Client: The target is the bacterial ribosomal silencing factor RsfS: MNLLPEPDSISSIIEILQDKQAEDISIIDLSSESTITDFFVMATGNSDVHMRSVSGYVTDTLDKMGIPYRIEGETSPKWILIDAGDIIINIFSREGRGFYRLESIWASAKTTRLN

The starting minibinder is: MAEQLVKAYNKMSPGLQQIVKALAKELLNNLSDEEESQYLIDILKEIPKGFAGIRGIEDEDIIEMAKMVQAQ

Computed backbone of the complex, before any changes:
């Protein structure tokens, strides 16, 4: 099920986030902005172990797709960021999701919530 | 201290830099709102790889870093 106008790479990432039961998945579409990144993906894990597990599945998927990435905060209990260039994947704890509130930075951009 | 923070910012991935730059812009636009500016300062101090390991960061350091990042 493809919920975005962009191609296979974001769909694959969203599918793995859903399959691994990440919660509160949001996609912020920045493609009409003057930015390098087209999409910010936000997701929530229910524990630090779950966050690391989800991030591992995301990076495995990026590896299979041949997409280079950098990971920031890999051992963070609040916020793991995977920078895949066109797509930035943010995996928060519930505490981190509320503390950082990154969605509010781009409140004027199109946000798609998945449930 | 601000110069050390800018060096850390320059080492971040481009995606994280975009987040920090956006937060810095919001901070500078909201300096007169004490609650909003303090919240943004607190967020910036807790950026996971960049600033989290740096001790002794004052609120003024974050504001000055924000100005330097926006000037880039």
């Amino acid at each position: 099920m493809n919920l975005l106008p962009e191609p296979d790479s974001i769909s694959s990432i969203i599918e793995i986030l859903q399959d691994k039961q990440a919660e509160d998945i949001s996609i912020i579409d920045l493609s009409s902005e003057s930015t390098i990144t087209d999409f910010f993906v936000m997701a929530t894990g229910n524990s630090d172990v779950h966050m690391r597990s989800v991030s591992g599945y995301v990076t495995d998927t990026l590896d299979k797709m041949g997409i280079p990435y950098r990971i920031e905060g890999e051992t963070s209990p609040k916020w793991i960021l995977i920078d895949a260039g066109d797509i930035i994947i943010n995996i928060f704890s519930r505490e981190g999701r509320g503390f950082y509130r990154l969605e509010s930075i781009w409140a004027s951009a199109k946000t798609t919530r998945l449930n | 201290m601000a110069e050390q923070l800018v060096k850390a910012y320059n080492k971040m991935s481009p995606g994280l830099q975009q987040i920090v730059k956006a937060l810095a812009k919001e901070l500078l636009n909201n300096l007169s709102d004490e609650e909003e500016s303090q919240y943004l300062i607190d967020i910036l101090k807790e950026i996971p790889k960049g600033f989290a390991g740096i001790r002794g960061i004052e609120d003024e350091d974050i504001i000055e870093m924000a100005k330097m990042v926006q000037a880039q």

Consultant: Every structure and binding effect here is inferred by computation rather than observed.

Client: Does the binder mutation Q18→L improve binding to the target?

Consultant: No, it's predicted to be roughly neutral. In binder helix 2, Q18 hydrogen-bonds to target T37, whereas leucine rests against target F40. A nonpolar contact seems to make up for the lost polar one. The starting design remains the template, the best design so far, on which each step builds.

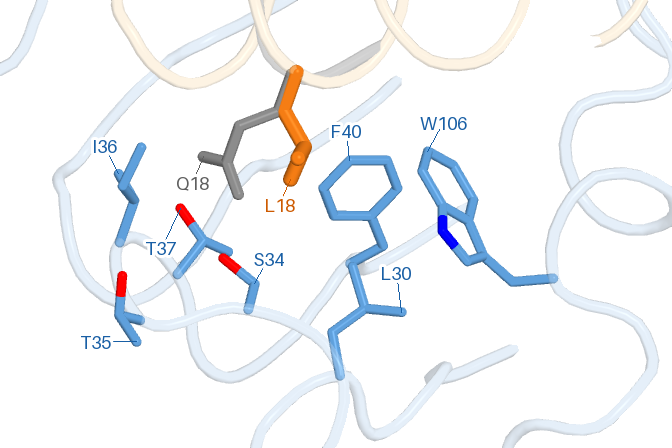
Binder Q18→L, with the old side chain gray, the new one orange and target residues, including T37 and F40, blue. Each close-up shows one of several predicted models, with close polar atoms joined by dashes; the text follows the consensus of the predictions, so the two can differ.

Client: What's E46→Q likely to do to binding?

Consultant: Likely nothing. In binder helix 3, either residue lies against target F99 and Y100 and makes a backbone hydrogen bond to Y100. Glutamine adds a hydrogen bond to target K78 without evident benefit, so the template keeps E46.

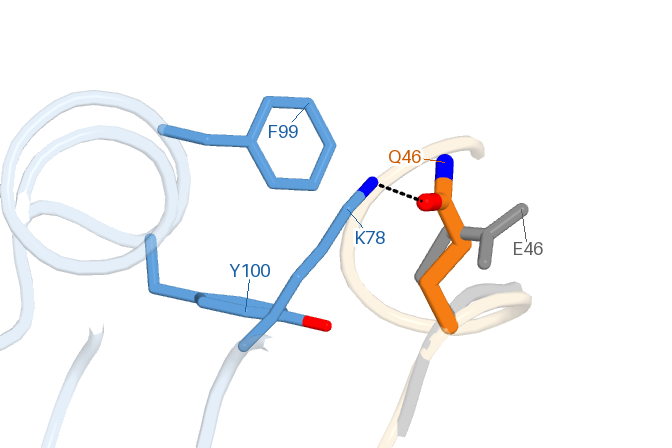
Binder E46→Q beside target K78, F99 and Y100.

Client: Does I43→V strengthen or weaken the complex?

Consultant: It's predicted to strengthen it. This helix 3 position meets target F99 and Y100 before and after, so the contacts don't explain the gain. Valine, one carbon smaller, may fit more comfortably against those rings. V43 joins the template.

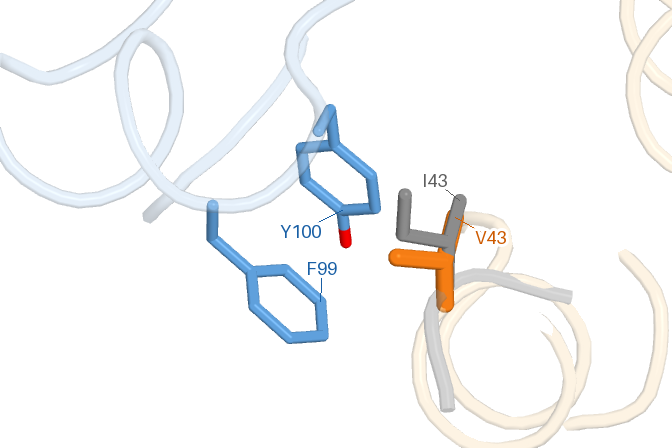
Binder I43→V with target F99 and Y100.

Client: How does the E36→D variant compare with the template in affinity?

Consultant: Its predicted affinity matches the template closely. E36 in binder helix 3 forms a salt bridge with target R101, while the shorter aspartate has no lasting contact. Binder Y39 also loses its hydrogen bond to R101, and binder Q18 gains one to target S34. The bridge appears dispensable, though E36 stays.

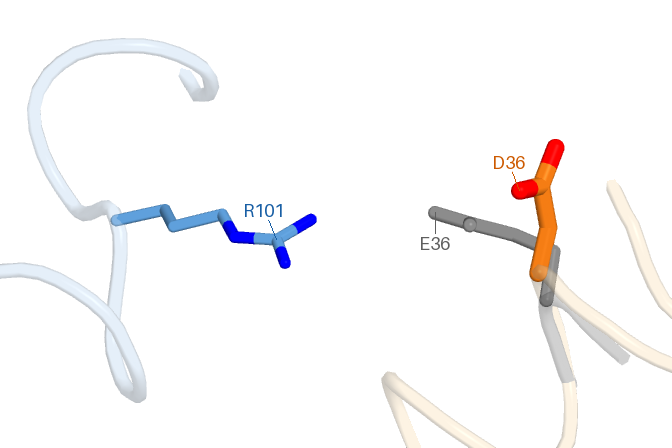
Binder E36→D with target R101.

Client: Is the interaction likely to be reinforced by K49→R?

Consultant: No, likely left as is. In the current template, K49 of helix 3 only grazes target E72 and G73. Arginine keeps the positive charge and just brushes the same residues and target I71. The mutation isn't carried forward.

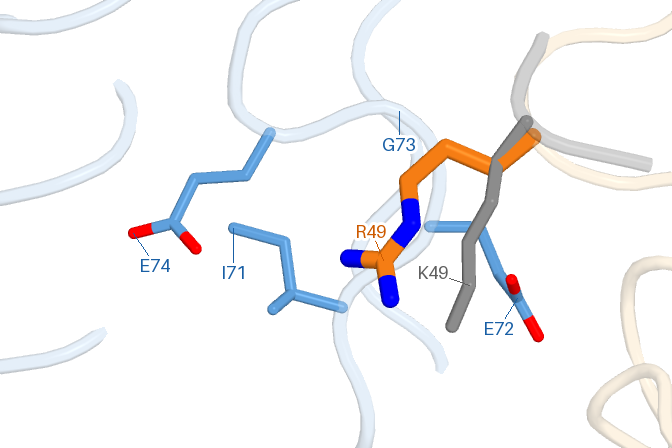
Binder K49→R near target I71, E72 and G73.

Client: Does I19→R leave binding unchanged?

Consultant: No, predicted binding drops sharply. I19 in binder helix 2 nestles among target F40, W79, L102 and W106. The arginine variant can't be placed reliably on the target, so its contacts are unknown, but a charged group would presumably be costly to bury in such a hydrophobic patch. I19 stays.

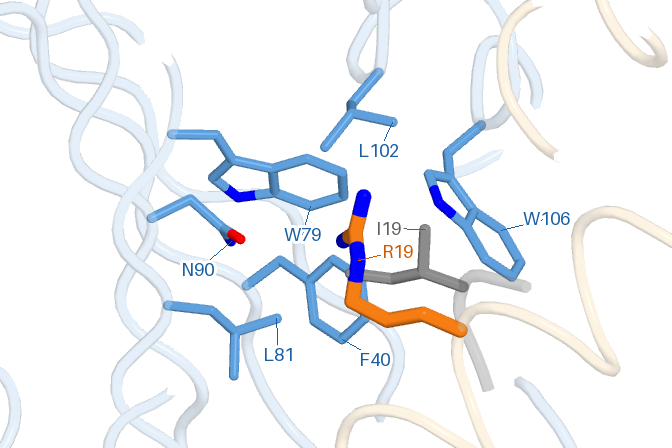
Binder I19→R with target F40, W79, L102 and W106.

Client: Does I19→M improve binding?

Consultant: No, it's predicted to make binding far worse. Methionine still meets target F40, W79 and L102, but exchanges W106 for L81. Binder S13 and E46 lose their backbone hydrogen bonds to target E72 and Y100 respectively, and binder Q18 switches from target T37 to S34. Being hydrophobic apparently isn't enough: isoleucine's branched shape may seat the binder better, and the template retains it.

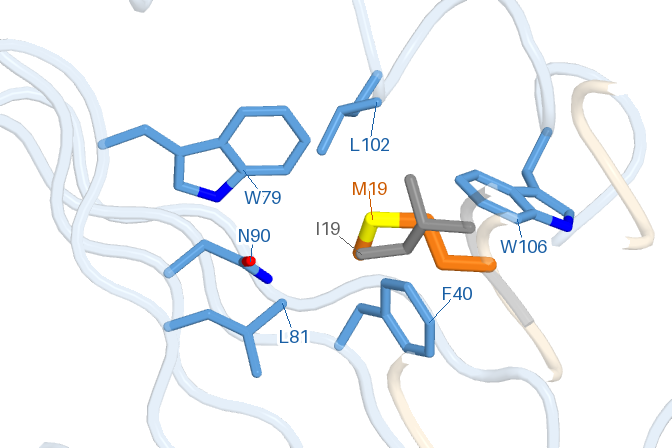
Binder I19→M among target F40, W79, L81, L102 and W106.

Client: What's L16→V likely to do to binding?

Consultant: Likely diminish it. L16 in binder helix 2 reaches target E72, W79 and L81, while valine reaches only L81. Binder P48 picks up contact with target E72, but binder S13 loses its backbone hydrogen bond there, and binder Y39 lets go of target F99. Valine probably fills the space less well, so L16 remains.

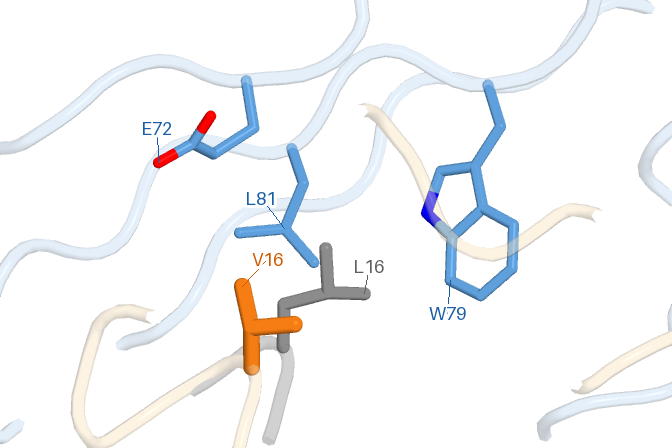
Binder L16→V facing target E72, W79 and L81.

Client: With V43 in the template, does Q18→L strengthen or weaken the complex?

Consultant: It does neither, by prediction. The hydrogen bond to target T37 goes again, and this time leucine only skims target L30, S34, T37 and W106. Both steps at this position suggest that the bond contributes little. The template keeps Q18.

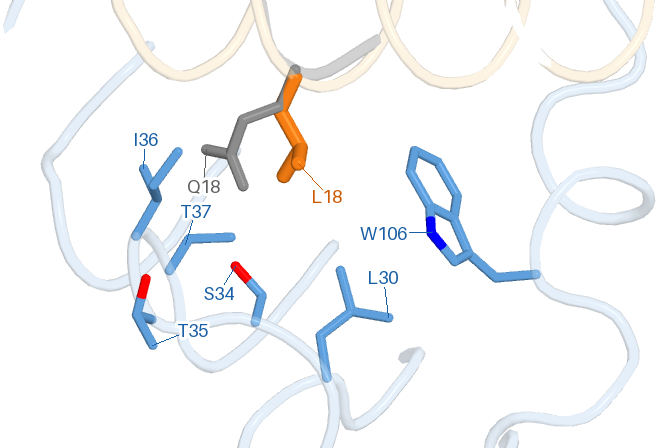
Binder Q18→L near target L30, S34, T37 and W106.

Client: How does the G15→M variant's affinity compare with the template's?

Consultant: It's expected to fall far short. G15 in binder helix 2 makes a backbone hydrogen bond to target D83. Methionine instead lies against target T37, F40, I88 and W106, while binder K11 and S13 lose their backbone hydrogen bonds to target R70 and E72. The added bulk probably displaces this stretch of the binder, at a cost the new contacts can't repay. G15 stays.

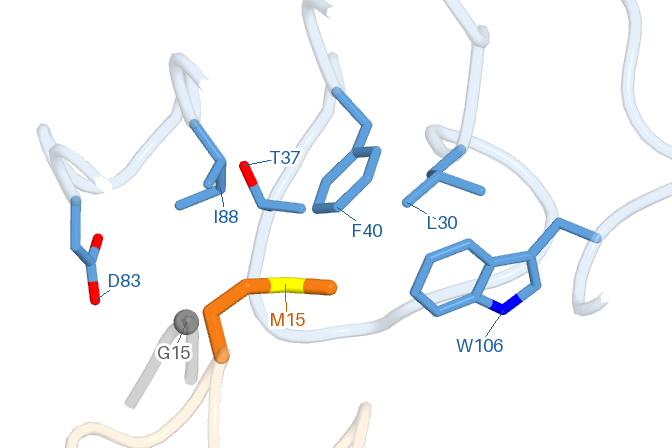
Binder G15→M with target T37, F40, D83, I88 and W106.

Client: Is G15→K likely to reinforce the interaction?

Consultant: No, it's likely to undermine it severely. Lysine touches target I36, T37, D83 and I88 and hydrogen-bonds to the backbone of G85. Glycine's backbone bond to target D83 disappears, however, as do binder S13's contacts with D83 and binder L16's with target L81. Despite some new contacts from binder helix 3, a side chain here again seems to disturb the fit. The template is unchanged.

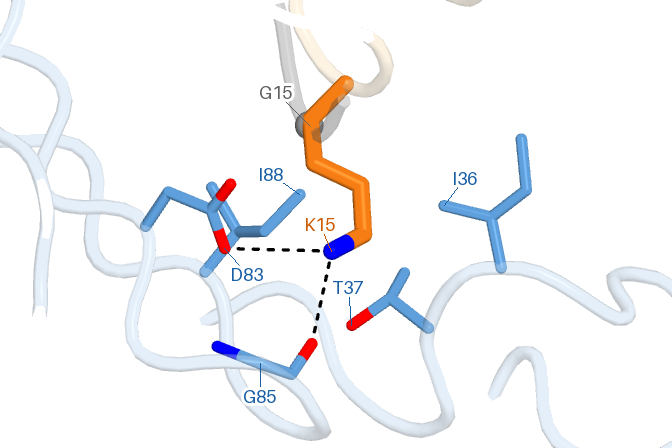
Binder G15→K with target I36, T37, D83, G85 and I88.

Client: Does L16→E leave binding unchanged?

Consultant: No, computed binding goes down. Leucine's contacts with target E72, W79 and L81 give way to a negative charge close to E72. Repulsion may contribute, and as with valine, losing the nonpolar contact with target W79 probably matters. The template keeps L16.

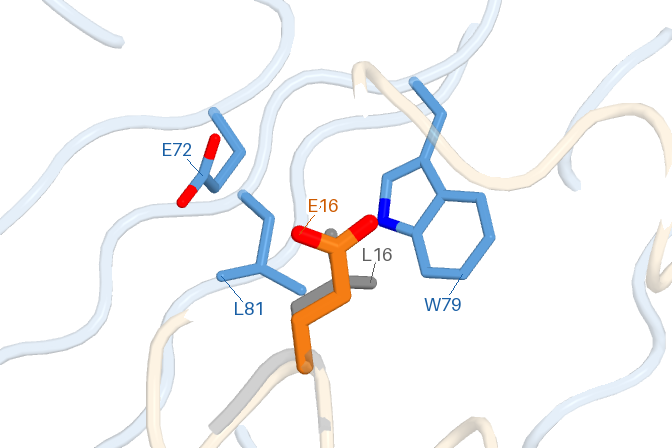
Binder L16→E beside target E72, W79 and L81.

Client: Does S13→N improve binding to the target?

Consultant: No, it makes predicted binding worse. S13, in the binder loop before helix 2, sits against target R70, E72 and D83, hydrogen-bonding to D83 and, through the backbone, to E72. Asparagine hydrogen-bonds to E72 and touches D83, but serine's original bonds are gone, along with binder K11's backbone bond to target R70. The smaller serine seems to suit this spot, and it stays.

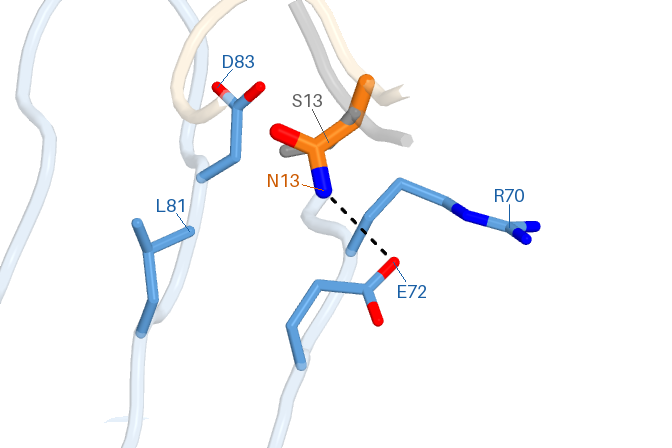
Binder S13→N with target R70, E72 and D83.

Client: What's N30→S likely to do to binding?

Consultant: Likely nothing. Neither residue in this binder loop keeps in contact with the target. The salt bridge from binder E36 to target R101 disappears, again at no apparent cost. The template retains N30.

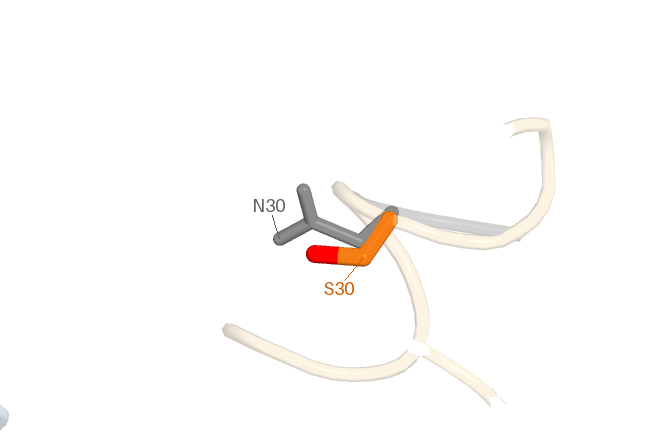
Binder N30→S, with no target residue close enough to show.

Client: Does G15→E strengthen or weaken the complex?

Consultant: It's predicted to weaken it greatly. No dependable bound arrangement emerges, so there are no new contacts to read. Glutamate would bring bulk and negative charge to where glycine's backbone bonds with the acidic target D83. Since neutral, positive and negative replacements all fare badly, lack of room is the likeliest shared cause. G15 remains.

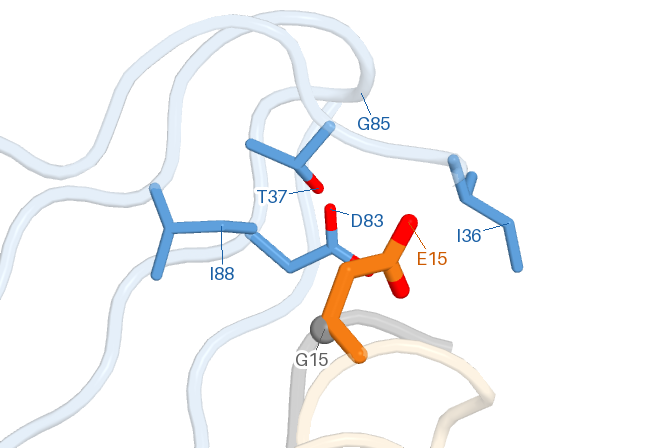
Binder G15→E with target T37, D83, G85 and I88.

Client: In affinity for the target, how does the F51→M variant compare with the template?

Consultant: It's predicted to outperform it. F51 in binder helix 3 has no persistent target contact, whereas methionine settles against target E72, G73 and W79. Its flexible chain may reach a surface that the rigid ring can't. The gain comes although binder E36 loses its salt bridge to target R101, binder Y39 its packing against target F99, and binder E46 its backbone bond to target Y100. M51 enters the template.

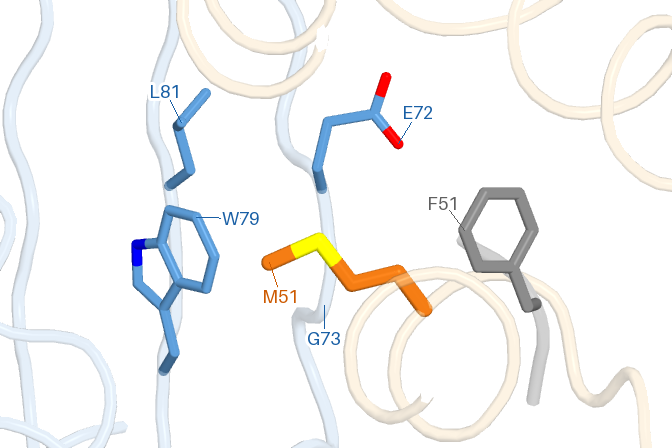
Binder F51→M near target E72, G73 and W79, with the old binder overlaid on the new pose.

Client: Is the interaction likely to be reinforced by S13→K?

Consultant: No, likely undermined, and badly. Lysine keeps the backbone bond to target E72 but gives up serine's bond to target D83 and puts a positive charge near target R70. Binder K11 also loses its backbone bond to R70. As with asparagine, a larger residue seems to upset this network, and repulsion may add to the damage. S13 stays.

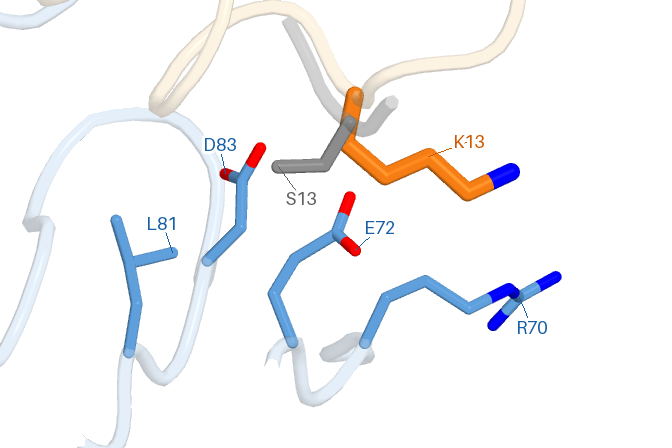
Binder S13→K beside target R70, E72 and D83.

Client: Does G50→E leave binding unchanged?

Consultant: No, predicted binding goes up. G50 in binder helix 3 hardly reaches target S76, while glutamate hydrogen-bonds to it and lies along both S76 and K78. That lysine's positive charge may also favor an acidic neighbor. Binder M51 loses contact with target G73, but the additions appear to outweigh that, and E50 is kept.

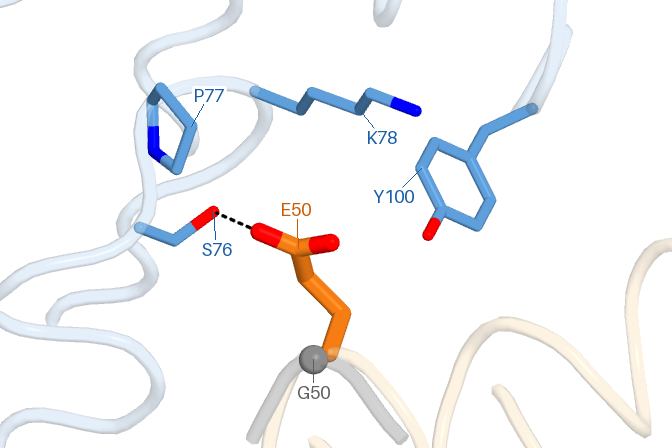
Binder G50→E with target S76, P77, K78 and Y100.

Client: Which design is best overall?

Consultant: The one combining I43→V, F51→M and G50→E. It's predicted to bind far better than the starting design, and its interface is modelled with confidence.

Its sequence is: MAEQLVKAYNKMSPGLQQIVKALAKELLNNLSDEEESQYLIDVLKEIPKEMAGIRGIEDEDIIEMAKMVQAQ

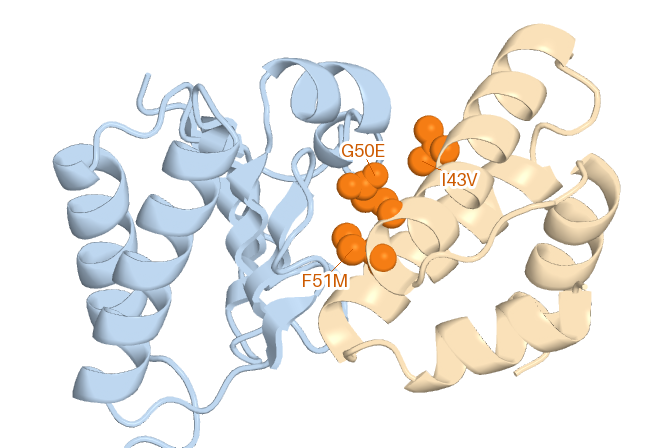
The whole final complex, with the target pale blue, the binder pale orange and side chains that differ from the start as orange spheres.

Client: What does this target want from a binder?

Consultant: The predictions favor small residues where the binder meets target R70, E72 and D83: serine at 13 and glycine at 15, alongside the backbone bond from binder K11. Next to these they favor closely fitted hydrophobic side chains, with leucine at 16 against target W79 and L81, and isoleucine at 19 among target F40, W79, L102 and W106.

Along binder helix 3, they favor a compact valine at 43 against target F99 and Y100, a flexible methionine at 51 against target E72 and W79, and glutamate at 50 beside target S76 and K78. Binder positions 18, 30, 36, 46 and 49 tolerate the mutations tried, most of them conservative.

They argue against adding a side chain at binder position 15, enlarging 13, shortening 16 or making it acidic, and replacing I19 with a charged or long unbranched residue. Extra contacts aren't expected to help if they cost the hydrogen bonds around binder positions 11 to 15.